Target, the PTS sugar transporter subunit IIB from Mediterraneibacter: MQGRPVKILIACGSGIATSTLAAQGVREICEERGIEAVIQKSNMSEVMSKASQVDIVFTTNMYREELPVPLMSVTALITGIGEEAVKKKCGDLLEEVASKI

Starting nanobody, numbered sequentially along the chain: DVQLVESGGGLVQAGGSLGLSCAASGTIYNIDIMGWYRQAPGKQREMVATSLRNGRTLYADSAKGRFTISRDNAKNTVYLQMNSLKPEDTAVYYCNYEYLDDYDEWHSYWGQGTQVTVSS

Predicted complex (target, then binder):
Amino acid sequence: MQGRPVKILIACGSGIATSTLAAQGVREICEERGIEAVIQKSNMSEVMSKASQVDIVFTTNMYREELPVPLMSVTALITGIGEEAVKKKCGDLLEEVASKI
Amino acid sequence: DVQLVESGGGLVQAGGSLGLSCAASGTIYNIDIMGWYRQAPGKQREMVATSLRNGRTLYADSAKGRFTISRDNAKNTVYLQMNSLKPEDTAVYYCNYEYLDDYDEWHSYWGQGTQVTVSS
């Protein structure tokens, strides 16, 4: 049982469309798994400074710095290539994060 | 380079319909995302409808049930059929094309926009 909503940062390097689609895809995964979440969007340059304020970071671009919280690419939610595997992995990671807060 | 050419905008009475089209030309790779956004004066640009490579379509709540996006991949063209138009739909409508390159970087292109005006 989760004690509070999971704080999610979604970081995108381009366009309104990618950030909107990524956030919608992650929200749908949370709904399917019964996970309460609060989603915040940012650009890629803000990731390091905002990562300490959230429980997990999802990106739609390559990000190579280490973060104090879990980090995963969700680009497949937008392209559809490998989407089923990414949905499963994303949901499993979110459940793990939710269990520890 | 990519060029987006929009057409179909104009003036219409409330309750009327318009069809927008947008053709992409130039160096076209995968068509991962094509869609329509709009911006009314003093407001931020907002998504209206989006078509994904896997065939999934997304609509803003304000467009659901009234607008239909479709695409012709052979012509690199996306369409927006707008029915039951309201004065609140008045905006500049922009075509958007995005693709993911081999380095996992997104590229985004926008048309110059077409004005849609819905009068009461």

All structures and changes in binding described here come from computation, not measurement.

## Round 1: T50F

What follows from T50F, which puts an aromatic ring where a small CDR2 threonine rests against the target's L21?

Prediction: The mutation is harmful to binding, and the nanobody can no longer be placed reliably. The space beside L21 is probably too tight for phenylalanine. The starting sequence remains the working design.

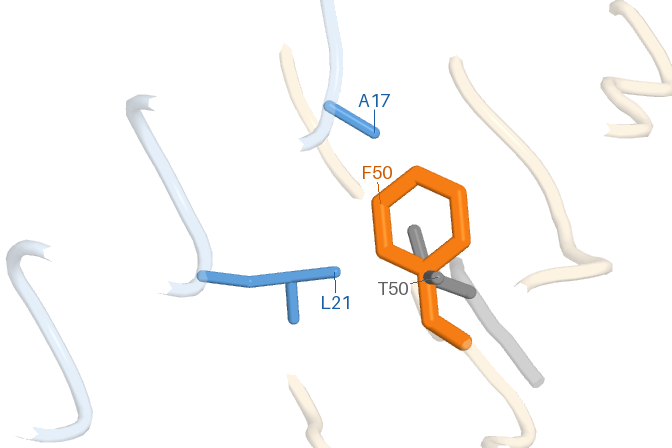
T50F near the target's A17 and L21, with the old side chain gray, the new one orange and target residues blue. Throughout, dashed lines are the polar contacts of just the one model drawn; some don't hold up in repeat predictions, and the text doesn't count them.

## Round 2: I33T, R53P, L100R

How do I33T, R53P and L100R fare together? I33 in CDR1 contacts the target's L21 and I78, R53 in CDR2 grazes its T79 and I81, and L100 in CDR3 brushes its T75 and T79.

Prediction: The set is harmless but brings no gain, so it is not kept. T33 has no lasting contact, P53 skims the target's I78, R100 lies against its T75, and the binder's W106 adds a backbone hydrogen bond to its S14. Gains and losses may cancel.

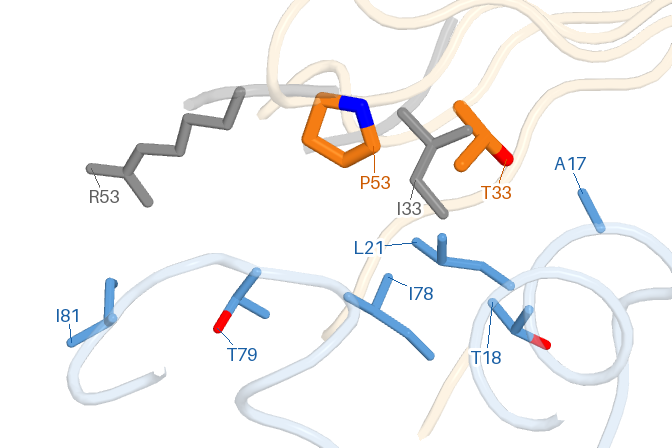
I33T and R53P with the target's L21, I78, T79 and I81.

## Round 3: T50K, R53Y

What about T50K with R53Y, replacing the threonine against the target's L21 and the arginine at the edge of its T79 and I81?

Prediction: Binding diminishes, with no dependable model of the complex, and the pair is dropped. A long, charged lysine may suit the surface of L21 poorly, though the tyrosine could also be responsible.

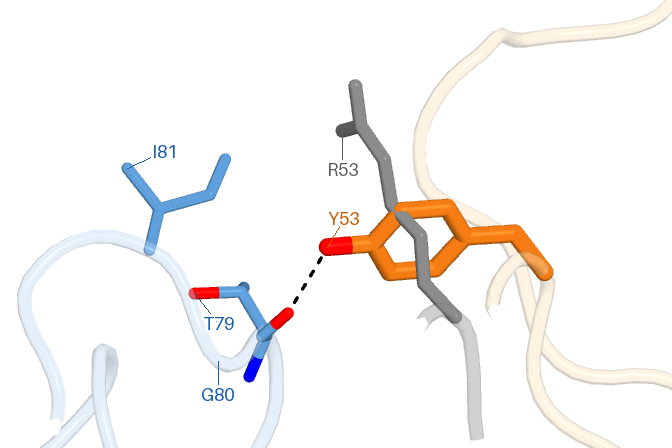
R53Y beside the target's T79, G80 and I81.

## Round 4: I33F, L52W

I33 and the CDR2 residue L52 both touch the target's L21, and I33 also reaches its I78. What happens when I33F and L52W make both aromatic?

Prediction: The pair is damaging and is set aside. No clear binding arrangement emerges. The rings suit a hydrophobic patch chemically, but one or both may be too bulky for this one.

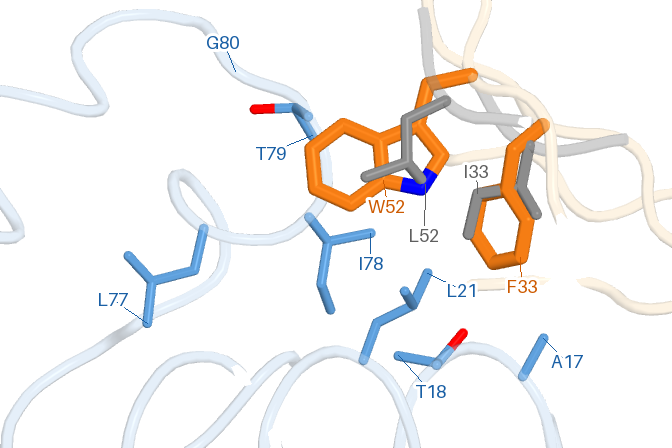
I33F and L52W around the target's A17, L21 and I78.

## Round 5: L58T, W106H

What do L58T and W106H do? L58 in CDR2 meets the target's L21. W106 in CDR3 nestles among its T18, T60, I78 and T79 and hydrogen-bonds to the T60 backbone.

Prediction: These mutations diminish binding and leave the nanobody's position uncertain, so neither is retained. Both give up hydrophobic surface, a plausible cause that cannot be pinned on either alone.

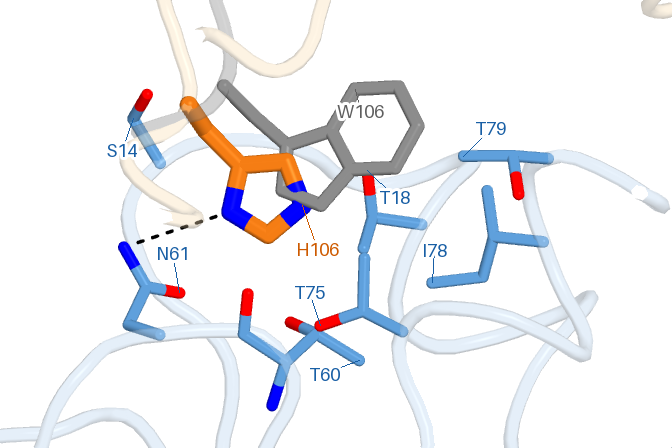
W106H among the target's T18, T60, I78 and T79.

## Round 6: I33E, L52I

How does the design respond to I33E, which puts an acid by the target's L21 and I78, along with L52I, which reshapes another side chain touching L21?

Prediction: The pair is tolerated, without displacing the working design. I52 still meets the target's L21, while E33 lies against its A17. Together with round 2, this suggests that position 33 need not be hydrophobic.

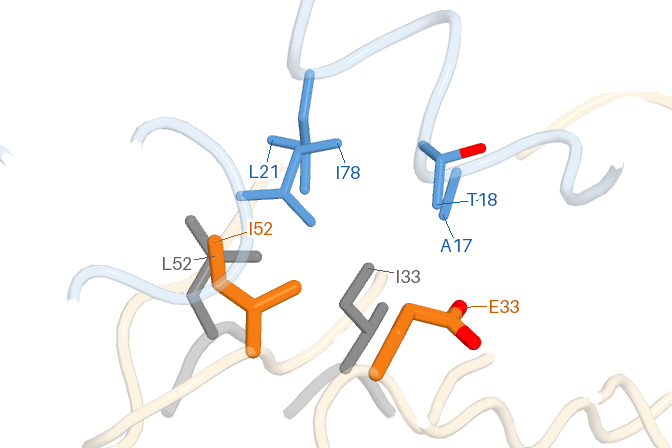
I33E and L52I near the target's A17, L21 and I78.

## Round 7: R53G

R53 makes only glancing contact with the target's T79 and I81. What is the effect of removing its side chain with R53G?

Prediction: Binding is essentially unchanged, and the mutation is not carried forward. G53 just reaches the target's I78 and T79, and the binder's N54 gains a hydrogen bond between its backbone and that of T79. The arginine seems to contribute little.

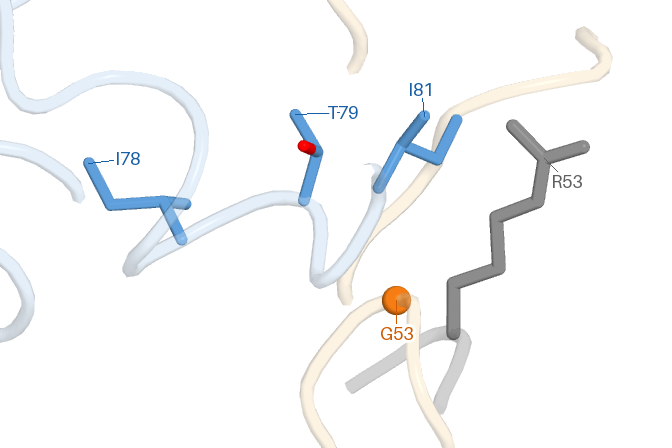
R53G beside the target's I78, T79 and I81.

## Round 8: E105H, W106S

What comes of E105H with W106S in CDR3? E105 hydrogen-bonds to the target's N61, and W106 fills the space among its T18, T60, I78 and T79.

Prediction: The pair comes out as roughly harmless, but this is doubtful because the variant has no trustworthy placement on the target. It is weak evidence that the tryptophan can be spared, and the working design stays as it is.

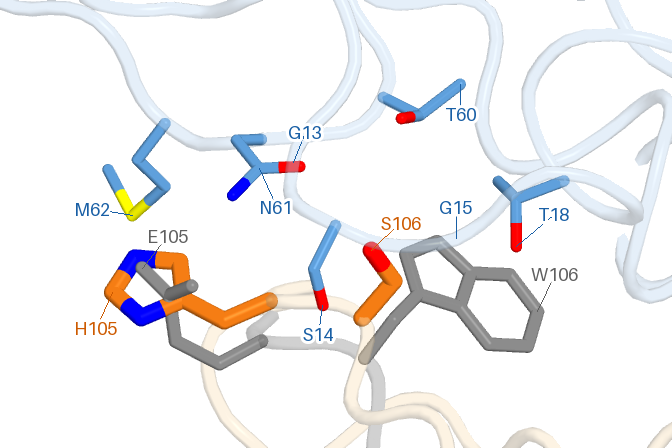
E105H and W106S near the target's T18, T60, N61 and M62.

## Round 9: L52V

What does L52V do by shortening a leucine that leans on the target's L21?

Prediction: It boosts binding and enters the working design. V52 only brushes the target's L21 and I78, so added contact at this position does not explain the gain. A smaller side chain may let its neighbors settle better, which would fit the neutral result with isoleucine and the loss with tryptophan, though both had accompanying mutations.

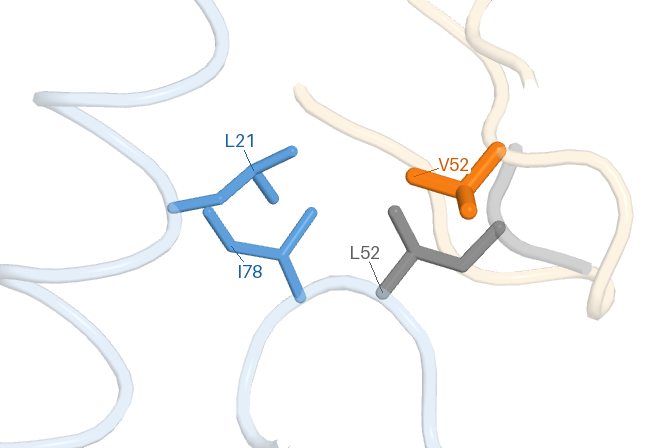
L52V next to the target's L21 and I78.

## Round 10: L100S

L100 sits lightly against the target's T75 and T79. How does L100S, a change to a small polar residue, turn out?

Prediction: The mutation is harmful, so leucine stays. S100 makes no consistent contact with the target. Even a light touch may be useful here, or leucine may help support the shape of CDR3.

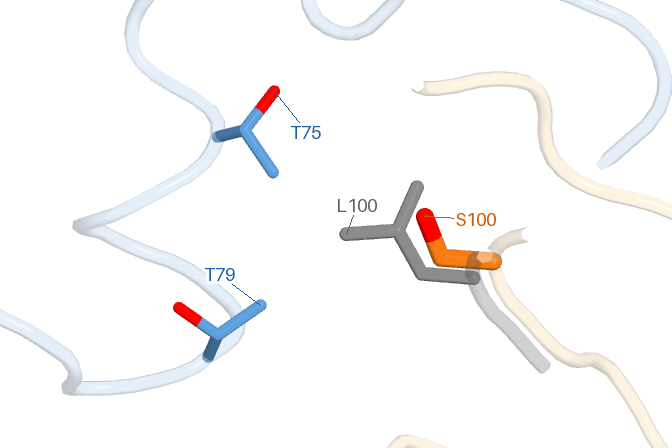
L100S with the target's T75 and T79.

## Round 11: I31M, R56S

What is the result of I31M plus R56S? I31 in CDR1 contacts the target's T79 and I81. R56 in CDR2 now lies along its L21, hydrogen-bonds to its L77 backbone and forms a salt bridge with its E83.

Prediction: Binding diminishes sharply, no reliable complex is found, and the pair is discarded. Serine has neither the reach nor the charge of arginine, making it the likelier cause, although methionine may contribute.

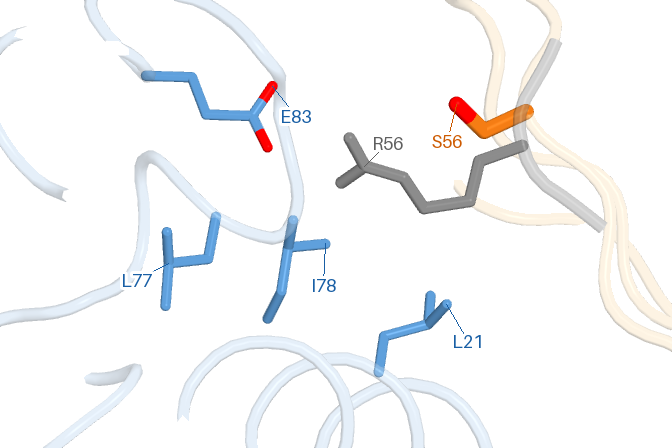
R56S near the target's L21, L77 and E83.

## Round 12: L58Y, L100I, D104K

How do L58Y, L100I and D104K act in combination? L58 touches the target's T20 and L21, L100 grazes its T75 and T79, and the backbone of D104 in CDR3 hydrogen-bonds to that of its M62.

Prediction: The trio is severely damaging and is not kept. With no convincing placement to inspect, the larger ring at 58, the altered branching at 100 and the charge reversal at 104 all remain possible causes.

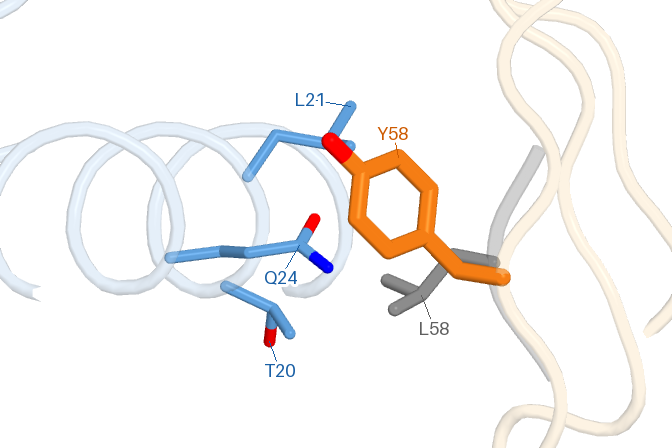
L58Y, laid onto the earlier design's pose, by the target's T20, L21 and Q24.

## Round 13: D104I, E105I

D104 shares a backbone hydrogen bond with the target's M62, and E105 hydrogen-bonds to its N61. What if D104I and E105I make both acidic residues hydrophobic?

Prediction: The pair is advantageous and joins the working design. I104 keeps the backbone bond and adds side-chain contact with M62, while I105 rests on N61. The binder's W106 gains a backbone hydrogen bond to N61, its I33 picks up the target's A17, and its I31 loses the target's I81. Nonpolar side chains probably cover this target loop at less cost than acids, which must shed water to do so.

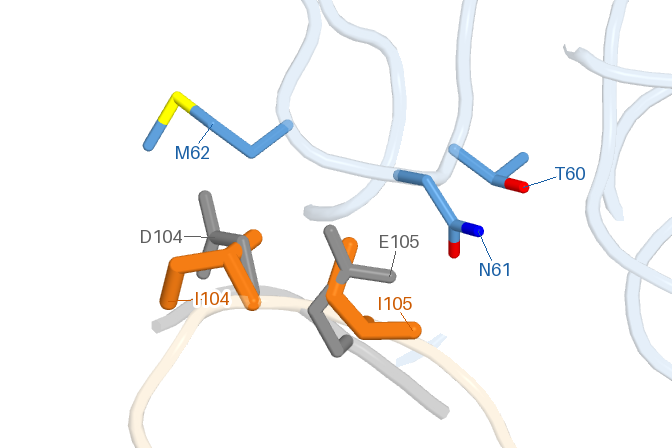
D104I and E105I along the target's T60, N61 and M62.

## Round 14: L58M, S108N

What happens with L58M and S108N, given that L58 contacts the target's L21 and S108 in CDR3 skims its S14 and G15?

Prediction: Together they are helpful, and both are carried forward. M58 lies across the target's T20 and L21, and N108 hydrogen-bonds to its S14. Methionine's flexibility and asparagine's longer polar reach could each improve the fit.

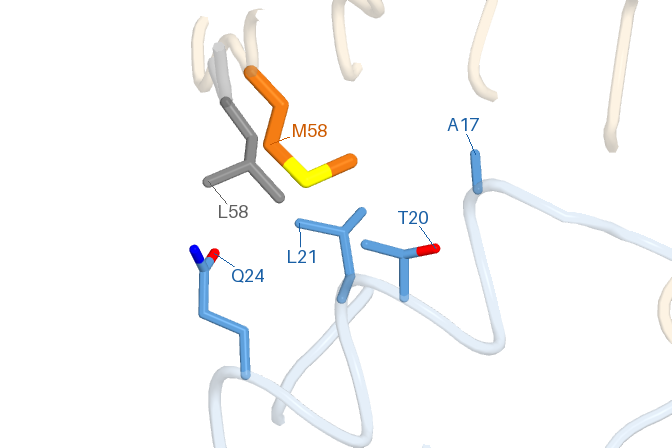
L58M against the target's T20 and L21.

## Round 15: Y29S, I31Y, N54G

How do Y29S, I31Y and N54G fare? In CDR1, Y29 has no regular contact, while I31 touches the target's T79 and I81. N54 in CDR2 hydrogen-bonds to the T79 backbone.

Prediction: Binding gets a boost, and the working design takes all three. Y31 rests on the target's I81, while S29 and G54 form no lasting contacts. The binder's R56 trades its bond to the target's L77 backbone for a salt bridge with E28, and its N108 trades the bond to the target's S14 for contact with G15. The new salt bridge may help, but no single mutation can be credited.

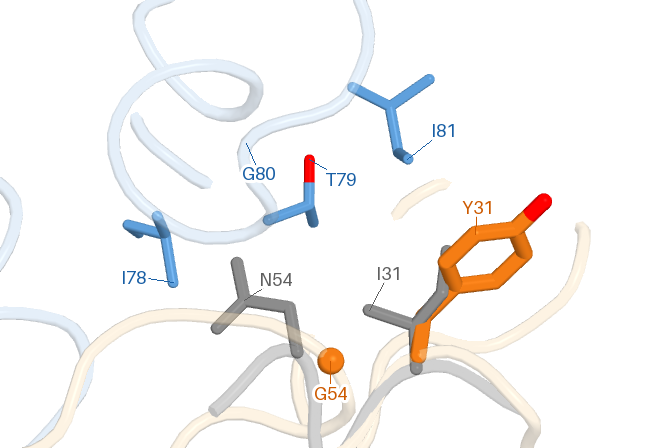
I31Y and N54G near the target's T79, G80 and I81.

## Round 16: L100F

L100 now sits against the target's T75. What does the larger ring of L100F do there?

Prediction: The mutation is highly damaging and is rejected. The nanobody has no well-defined position on the target. A rigid ring may crowd this spot, which is close to where the binder's W106 sits.

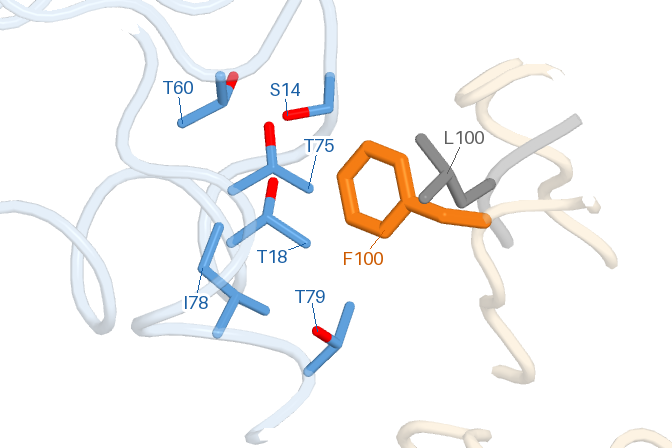
L100F among the target's T18, T60, T75 and T79.

## Round 17: L100Y, N108S

What about L100Y, again at the contact with the target's T75, paired with N108S, which restores serine where asparagine meets its G15?

Prediction: The pair greatly diminishes binding and is dropped. Y100 still contacts T75, S108 only grazes the target's S14 and G15, and the binder's M58 gains the target's Q24. However, the binder's E98 loses a hydrogen bond to the target's T18, and I104 loses side-chain contact with its M62. The ring may push CDR3 out of place, consistent with round 16, though serine could share the blame.

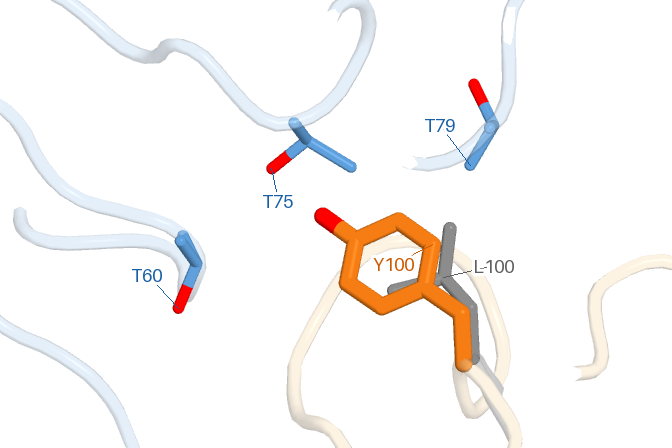
L100Y beside the target's T60, T75 and T79.

## Round 18: I105F, W106I

What follows from I105F with W106I? I105 rests on the target's N61. W106 contacts its T18, T60, T75, I78 and T79, with hydrogen bonds involving backbone to T60 and N61.

Prediction: The combination is very harmful, yields no credible complex and is not adopted. Isoleucine lacks tryptophan's broad ring and side-chain hydrogen-bond donor, which may explain the loss, although F105 is not tested alone.

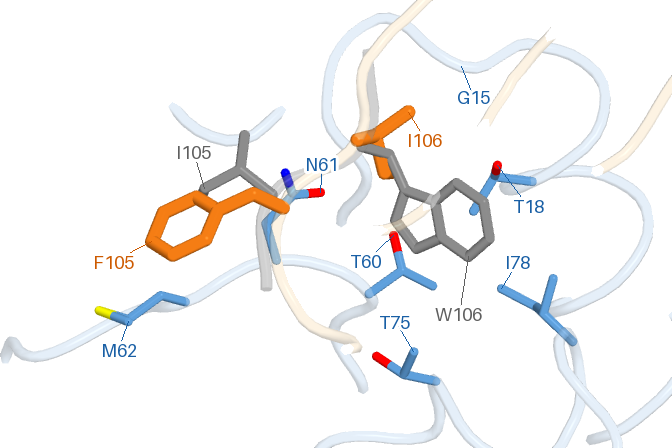
I105F and W106I by the target's T18, T60, N61 and I78.

## Round 19: N108V

N108 lies against the target's G15. How does the branched, nonpolar replacement N108V compare?

Prediction: Binding diminishes, so asparagine is retained. V108 still touches G15, but the binder's R56 loses its salt bridge with the target's E83. A polar side chain may suit this loop better, though the local contacts do not explain that distant loss.

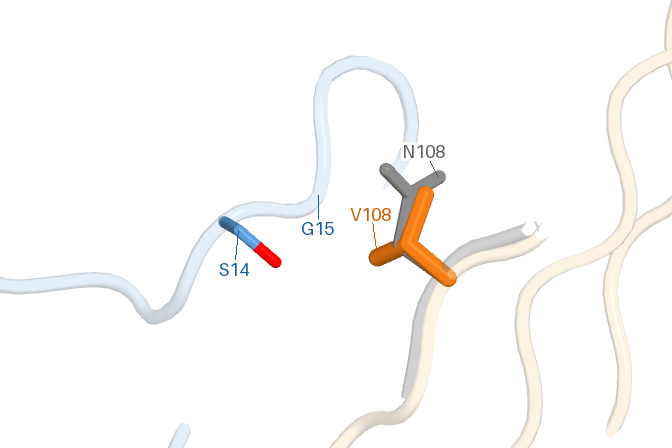
N108V beside the target's S14 and G15.

## The final design

The best design is the one from round 15, carrying Y29S, I31Y, L52V, N54G, L58M, D104I, E105I and S108N. It is predicted to bind far better than the starting nanobody, and its interface is modelled with confidence.

Final sequence: DVQLVESGGGLVQAGGSLGLSCAASGTISNYDIMGWYRQAPGKQREMVATSVRGGRTMYADSAKGRFTISRDNAKNTVYLQMNSLKPEDTAVYYCNYEYLDDYIIWHNYWGQGTQVTVSS

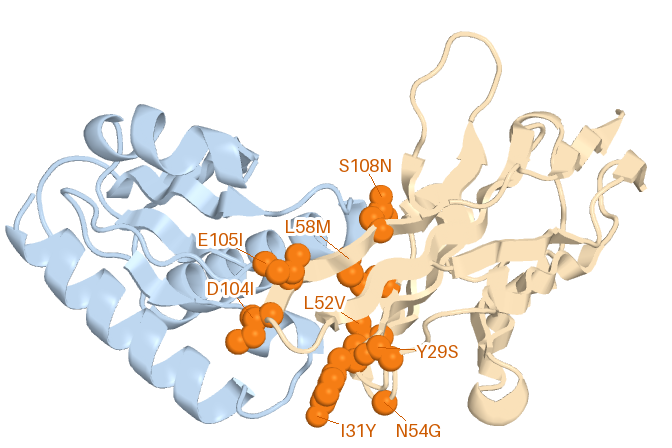
The whole final complex, with the target pale blue, the binder pale orange and side chains that differ from the start as orange spheres.

## What does this target want from a binder?

The predictions favor an interface centered on CDR3. W106 supplies a broad ring among the target's T18, T60, T75, I78 and T79, and every variant replacing it, always alongside another mutation, lacks a reliable placement. E98, never mutated, hydrogen-bonds to the target's backbone from I16 to T18, with framework residues Y37 and W110 against I16. The models also favor isoleucines at binder positions 104 and 105 over the target's M62 and N61, leucine at 100 by its T75, and asparagine at 108 by its G15.

Around the target's L21, the predictions favor modest or flexible side chains, namely the binder's T50, V52 and M58. R56 provides a long, positive side chain for the target's E28 and E83, and Y31 covers its I81. Binder positions 33 and 53 appear more permissive.

The predictions argue against aromatic rings at binder positions 50 and 100, serine at 100 and valine at 108. With less certainty, since the evidence comes from combined mutations, they also discourage rings at 33, 52 and 58 and the loss of R56 or W106.